Designing a nanobody against a CHRD domain-containing protein

The nanobody covers a patch of strands and loops on a CHRD domain-containing protein from Bacteroidota, a surface where small alanines lie alongside histidines, an isoleucine and a proline.

Target sequence: MKNADKRISREFVNTGIVLSGAQETPSVPSSAVGTMDVFYTRETRILSYNLKWSGLTGNVAAMHIHGLGPTGFIAGIVQTFSTSSIVRCPTINNTTCGSFSGTLFVDGVVVKENDLLNGFYYLNIHTAAYPGGEIRGQITFQ

Starting nanobody: EVQLVESGGGLVQAGGSLRLSCVASGITIGDYYMAWYRQPPGNERDWVATIDDDITDYADSVKGRFTVSRDNAKNTLYLQMNSLEPEDTATYYCWDSEELIWGQGTLVTVSS

All structures and outcomes here are computed predictions, untested by experiment. Numbering is sequential along each chain, without an antibody scheme. Every change is made in the binder, and each trial is compared with the parent, the best design so far.

1. Problem: Binder Ser97, in CDR3, hydrogen-bonds through its backbone to target His64. What does Ser97 to Thr do? Solution: Predicted affinity falls sharply, and the parent stays. The variant cannot be placed reliably on the target, which suggests there is little room for threonine's extra methyl group.

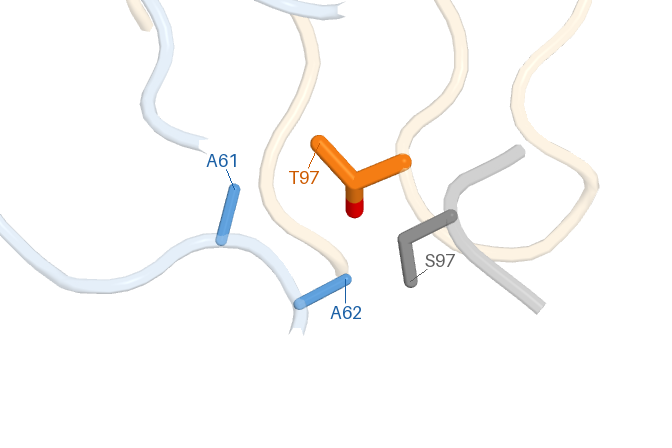
Ser97 to Thr beside target Ala61 and Ala62, with the old side chain gray, the new one orange and target residues blue. These views use one predicted model apiece and draw its polar contacts as dashes; the text counts only contacts that most of the models share.

2. Problem: Tyr33 in CDR1 rests on target Ala61, while Glu99 in CDR3 grazes target Ile77. What follows from Tyr33 to Ser with Glu99 to Met? Solution: Predicted affinity is about level, so neither is kept. Ser33 hydrogen-bonds to the backbone of target Ala61, Met99 still grazes target Ile77, and binder Tyr32 settles against target Thr80. The new contacts may offset the lost ring.

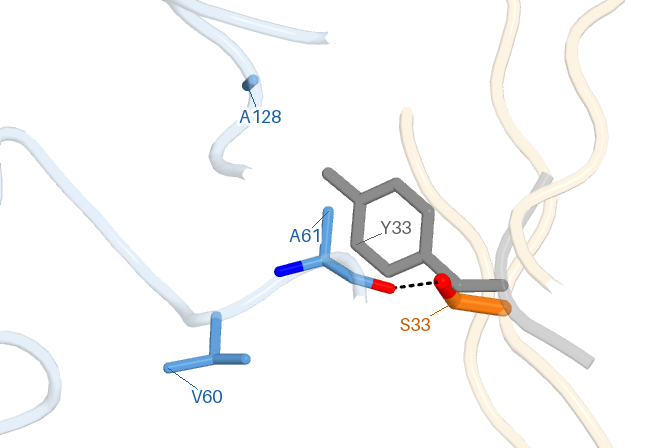
Tyr33 to Ser, with target Val60, Ala61 and Ala128.

3. Problem: Tyr33 lies against target Ala61, and Thr50 in CDR2 has no lasting target contact. How do Tyr33 to Phe and Thr50 to Asp fare together? Solution: Predicted affinity rises, and this becomes the parent. Phe33 meets both target Ala61 and Ala128, and Asp50 brushes the latter. A nonpolar ring plausibly suits the alanine methyl groups, though neither change can take the credit alone.

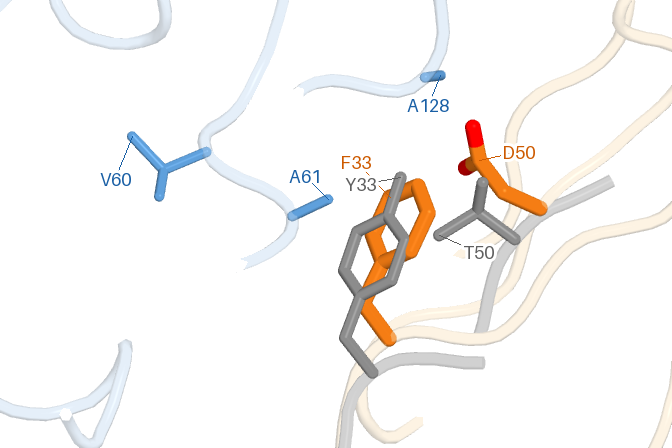
Tyr33 to Phe and Thr50 to Asp, near target Val60, Ala61 and Ala128.

4. Problem: In this parent, Ser97 hydrogen-bonds to the backbone of target Ala61. What comes of Ser97 to Ala? Solution: A large rise in predicted affinity carries the change forward. Ala97 nestles against target Ala61, and the backbone of binder Glu98 gains a hydrogen bond to target His64. A methyl group probably fits this spot better than a hydroxyl, which must shed water to be buried.

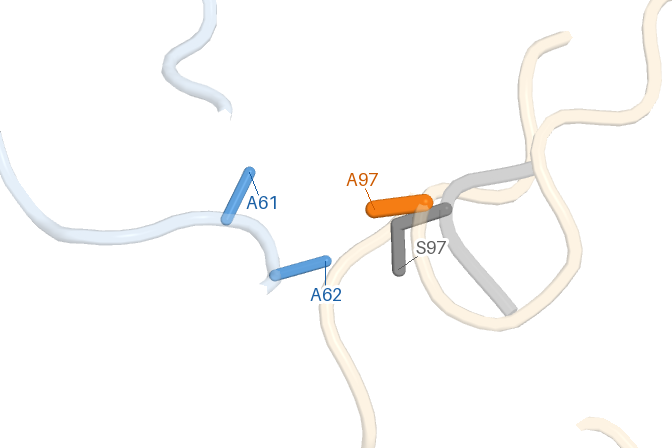
Ser97 to Ala, beside target Ala61 and Ala62.

5. Problem: Glu99 lightly touches target Ile77 and Thr80. Does Glu99 to Asp matter? Solution: Predicted affinity hardly moves, and the parent is retained. The shorter acid skims only target Ile77. Together with the methionine variant, this suggests that position 99 contributes little.

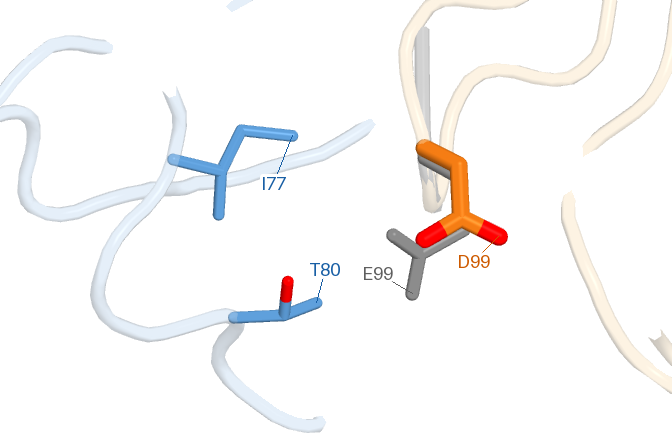
Glu99 to Asp, with target Ile77 and Thr80.

6. Problem: Phe33 spans target Ala61 and Ala128, and Asp50 just reaches the latter. What happens with Phe33 to Val and Asp50 to Tyr? Solution: Predicted affinity falls steeply, and both are dropped. Val33 keeps target Ala61 but loses Ala128, while Tyr50 only brushes target Asn59 and Ala128. Binder Tyr32 replaces binder Glu98 against target Thr80. Valine may cover the alanines poorly, but the bulky tyrosine could also be responsible.

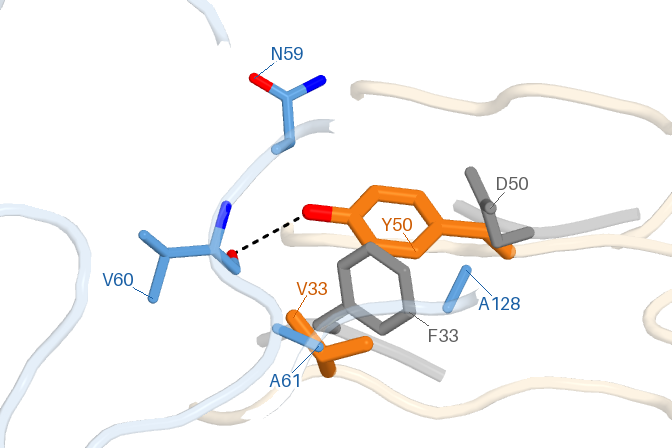
Phe33 to Val and Asp50 to Tyr, among target Asn59, Val60, Ala61 and Ala128.

7. Problem: Tyr32, in CDR1, makes no consistent contact with the target. What is the effect of Tyr32 to Phe? Solution: The parent stands, as predicted affinity is essentially unchanged. Phe32 finds no regular partner either, so the hydroxyl appears unimportant.

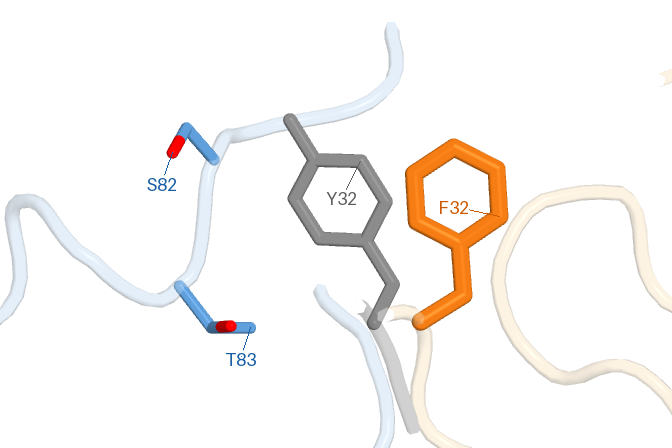
Tyr32 to Phe, with target Ser82 and Thr83.

8. Problem: Phe33 covers target Ala61 and Ala128, and Leu100 in CDR3 sits against target His64, Ile77 and His126. What do Phe33 to Thr and Leu100 to Ile bring? Solution: They bring a large fall in predicted affinity and are discarded. No dependable binding arrangement emerges. Both new side chains branch next to the backbone and may fit their sites badly, but their effects cannot be separated.

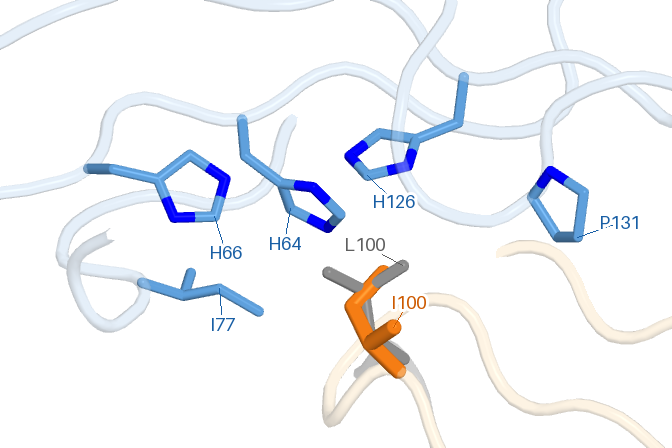
Leu100 to Ile, with target His64, His66, Ile77, His126 and Pro131.

9. Problem: Ala97 presses on target Ala61. How does the design respond to Ala97 to Asn? Solution: Predicted affinity falls far below the parent's, so alanine stays. The modelled complex is too uncertain to show contacts. A larger, polar amide is probably hard to accommodate where a methyl group sits.

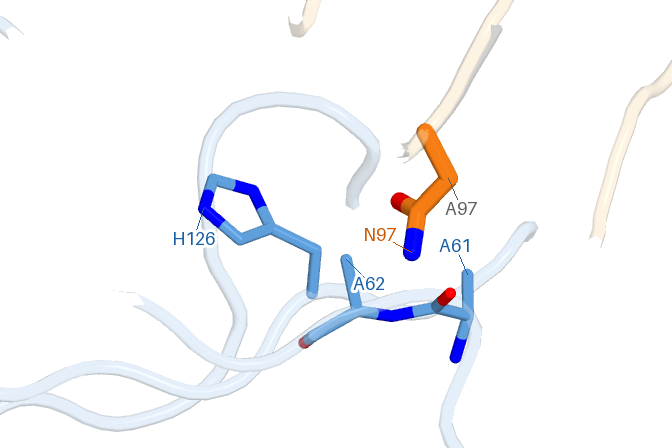
Ala97 to Asn, laid onto the parent's pose beside target Ala61, Ala62 and His126.

10. Problem: Tyr32 still has no persistent partner on the target. What does Tyr32 to Arg do? Solution: Predicted affinity rises, making this the new parent. Arg32 has no stable target contact either, so the contacts do not explain the gain.

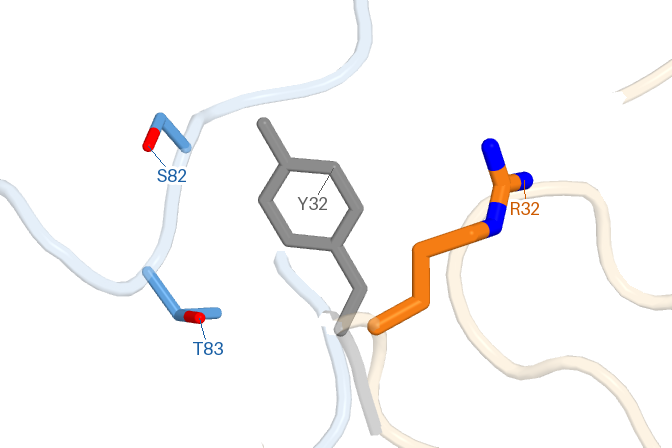
Tyr32 to Arg, with target Ser82 and Thr83.

11. Problem: Asp50 grazes target Ala128, and Ala97 rests on target Ala61. What results from Asp50 to Trp plus Ala97 to Pro? Solution: The pair is rejected, with predicted affinity falling heavily. Trp50 leans on target Asn59, while Pro97 keeps the contact with target Ala61 and hydrogen-bonds through its backbone to target His64. These contacts do not account for the loss, which might reflect proline's rigidity or tryptophan's bulk.

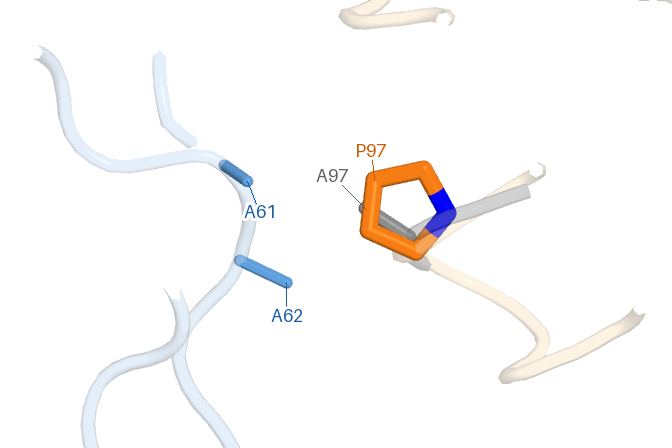
Ala97 to Pro, next to target Ala61 and Ala62.

12. Problem: The ring of Phe33 lies across target Ala61 and Ala128. How does Phe33 to Ile fare alone? Solution: There is a steep fall in predicted affinity, and phenylalanine remains. The variant has no trustworthy placement on the target. Being hydrophobic seems insufficient here: like valine and threonine, isoleucine branches at its beta carbon, a shape that may suit this site poorly.

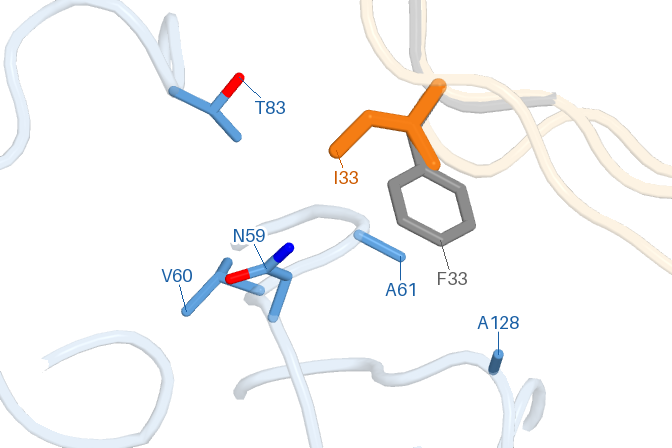
Phe33 to Ile, overlaid on the parent's pose with target Asn59, Val60, Ala61, Thr83 and Ala128.

13. Problem: Ala97 sits against target Ala61. What about Ala97 to Phe? Solution: Predicted affinity falls sharply, leaving the parent in place. How the variant would dock is unclear. Since nonpolar phenylalanine loses just as asparagine and threonine do, size is the likely limit.

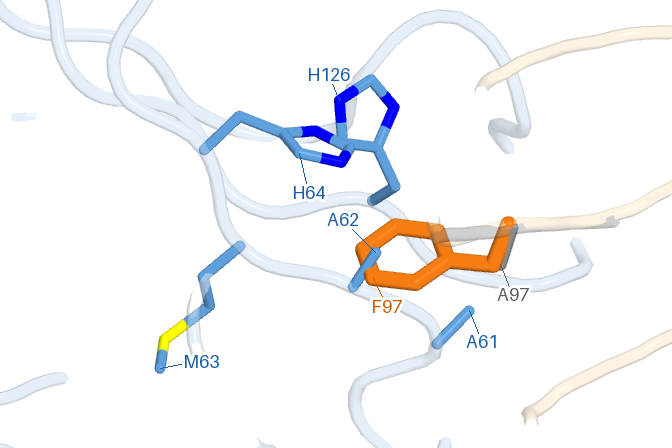
Ala97 to Phe, laid onto the parent's pose with target Ala61, Ala62, Met63, His64 and His126.

14. Problem: Phe33 contacts target Ala61 and Ala128, while Glu98 in CDR3 lies on target Thr80 and hydrogen-bonds through its backbone to target His64. What follows Phe33 to Met with Glu98 to Asp? Solution: A large fall in predicted affinity rules out the pair. No convincing complex is modelled. Methionine lacks the flat ring and aspartate has a shorter reach than glutamate, so either could be the cause.

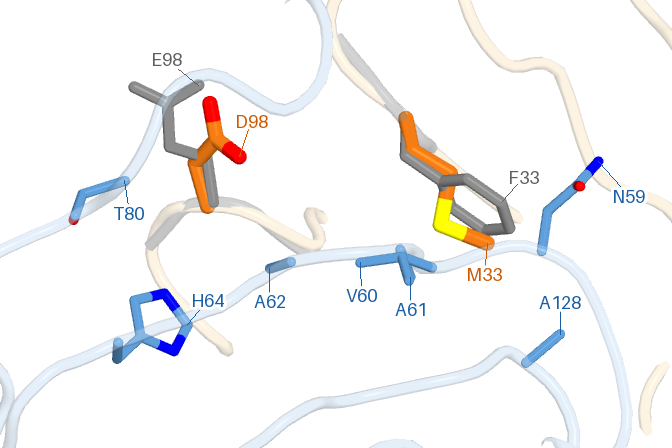
Phe33 to Met and Glu98 to Asp, overlaid on the parent's pose with target Ala61, His64, Thr80 and Ala128.

15. Problem: Ala97 touches target Ala61, and Glu98 engages target His64 and Thr80. What do Ala97 to Ser and Glu98 to Tyr do together? Solution: Predicted affinity falls a long way, and neither is adopted. Ser97 rests on target Ala61 and hydrogen-bonds to its backbone. Tyr98 lies on target Thr80, with its own backbone bonding to target His64 and Thr80. The added hydrogen bonds bring no net benefit. Trial 4 makes serine a likely cause, although tyrosine may contribute.

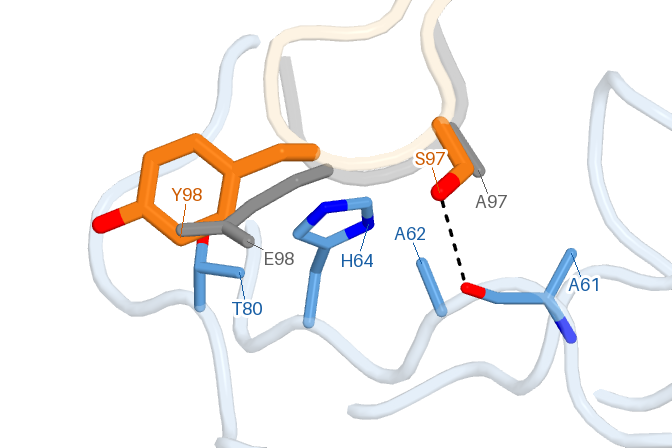
Ala97 to Ser and Glu98 to Tyr, with target Ala61, Ala62, His64 and Thr80.

16. Problem: Leu100 fits against target His64, Ile77 and His126. What is the effect of Leu100 to Pro? Solution: Leucine is kept, because predicted affinity falls greatly. The binder's position on the target becomes uncertain. Proline probably cannot fill the same space and may also bend CDR3.

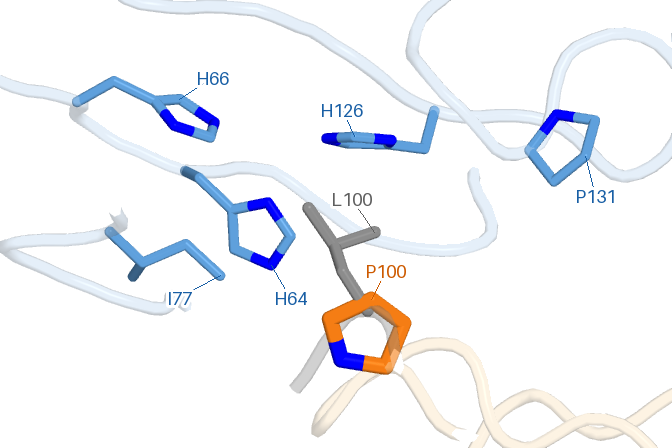
Leu100 to Pro, with target His64, His66, Ile77, His126 and Pro131.

The best design overall comes from trial 10 and carries Tyr32 to Arg, Tyr33 to Phe, Thr50 to Asp and Ser97 to Ala. Its predicted affinity is far above that of the start, and its interface is modelled with confidence.

Final nanobody: EVQLVESGGGLVQAGGSLRLSCVASGITIGDRFMAWYRQPPGNERDWVADIDDDITDYADSVKGRFTVSRDNAKNTLYLQMNSLEPEDTATYYCWDAEELIWGQGTLVTVSS

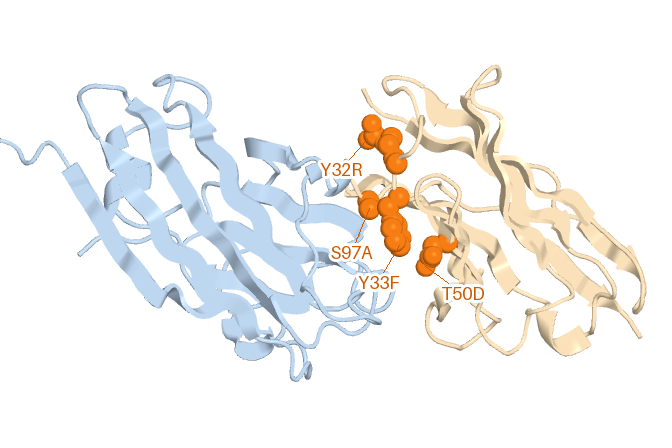
The whole final complex, with the target pale blue, the binder pale orange and the side chains that differ from the start as orange spheres.

Against this target, the predictions favor close, largely nonpolar packing around its Ala61, Ala128 and Pro131. Much of it comes from binder aromatics that no trial varies. Tyr37 hydrogen-bonds to the backbone of target Ala128 and touches target Pro131, Trp47 covers target Ala128, Trp95 bridges target Ala61 and Pro131, and Trp102 rests on that same proline.

Among the varied binder positions, the clearest preference is for tiny, nonpolar alanine at 97, against target Ala61. The predictions also favor phenylalanine at 33, across target Ala61 and Ala128, and leucine at 100, against target His64, Ile77 and His126. Binder Glu98 and Asp50 are worth keeping, though neither is changed alone. Arginine at 32 helps for reasons the contacts do not show, and position 99 appears tolerant.

The predictions argue against anything larger than alanine at 97, proline at 100, and isoleucine at 33, probably along with other beta-branched residues there. Large aromatics at 50 are also suspect, although that evidence comes only from paired changes.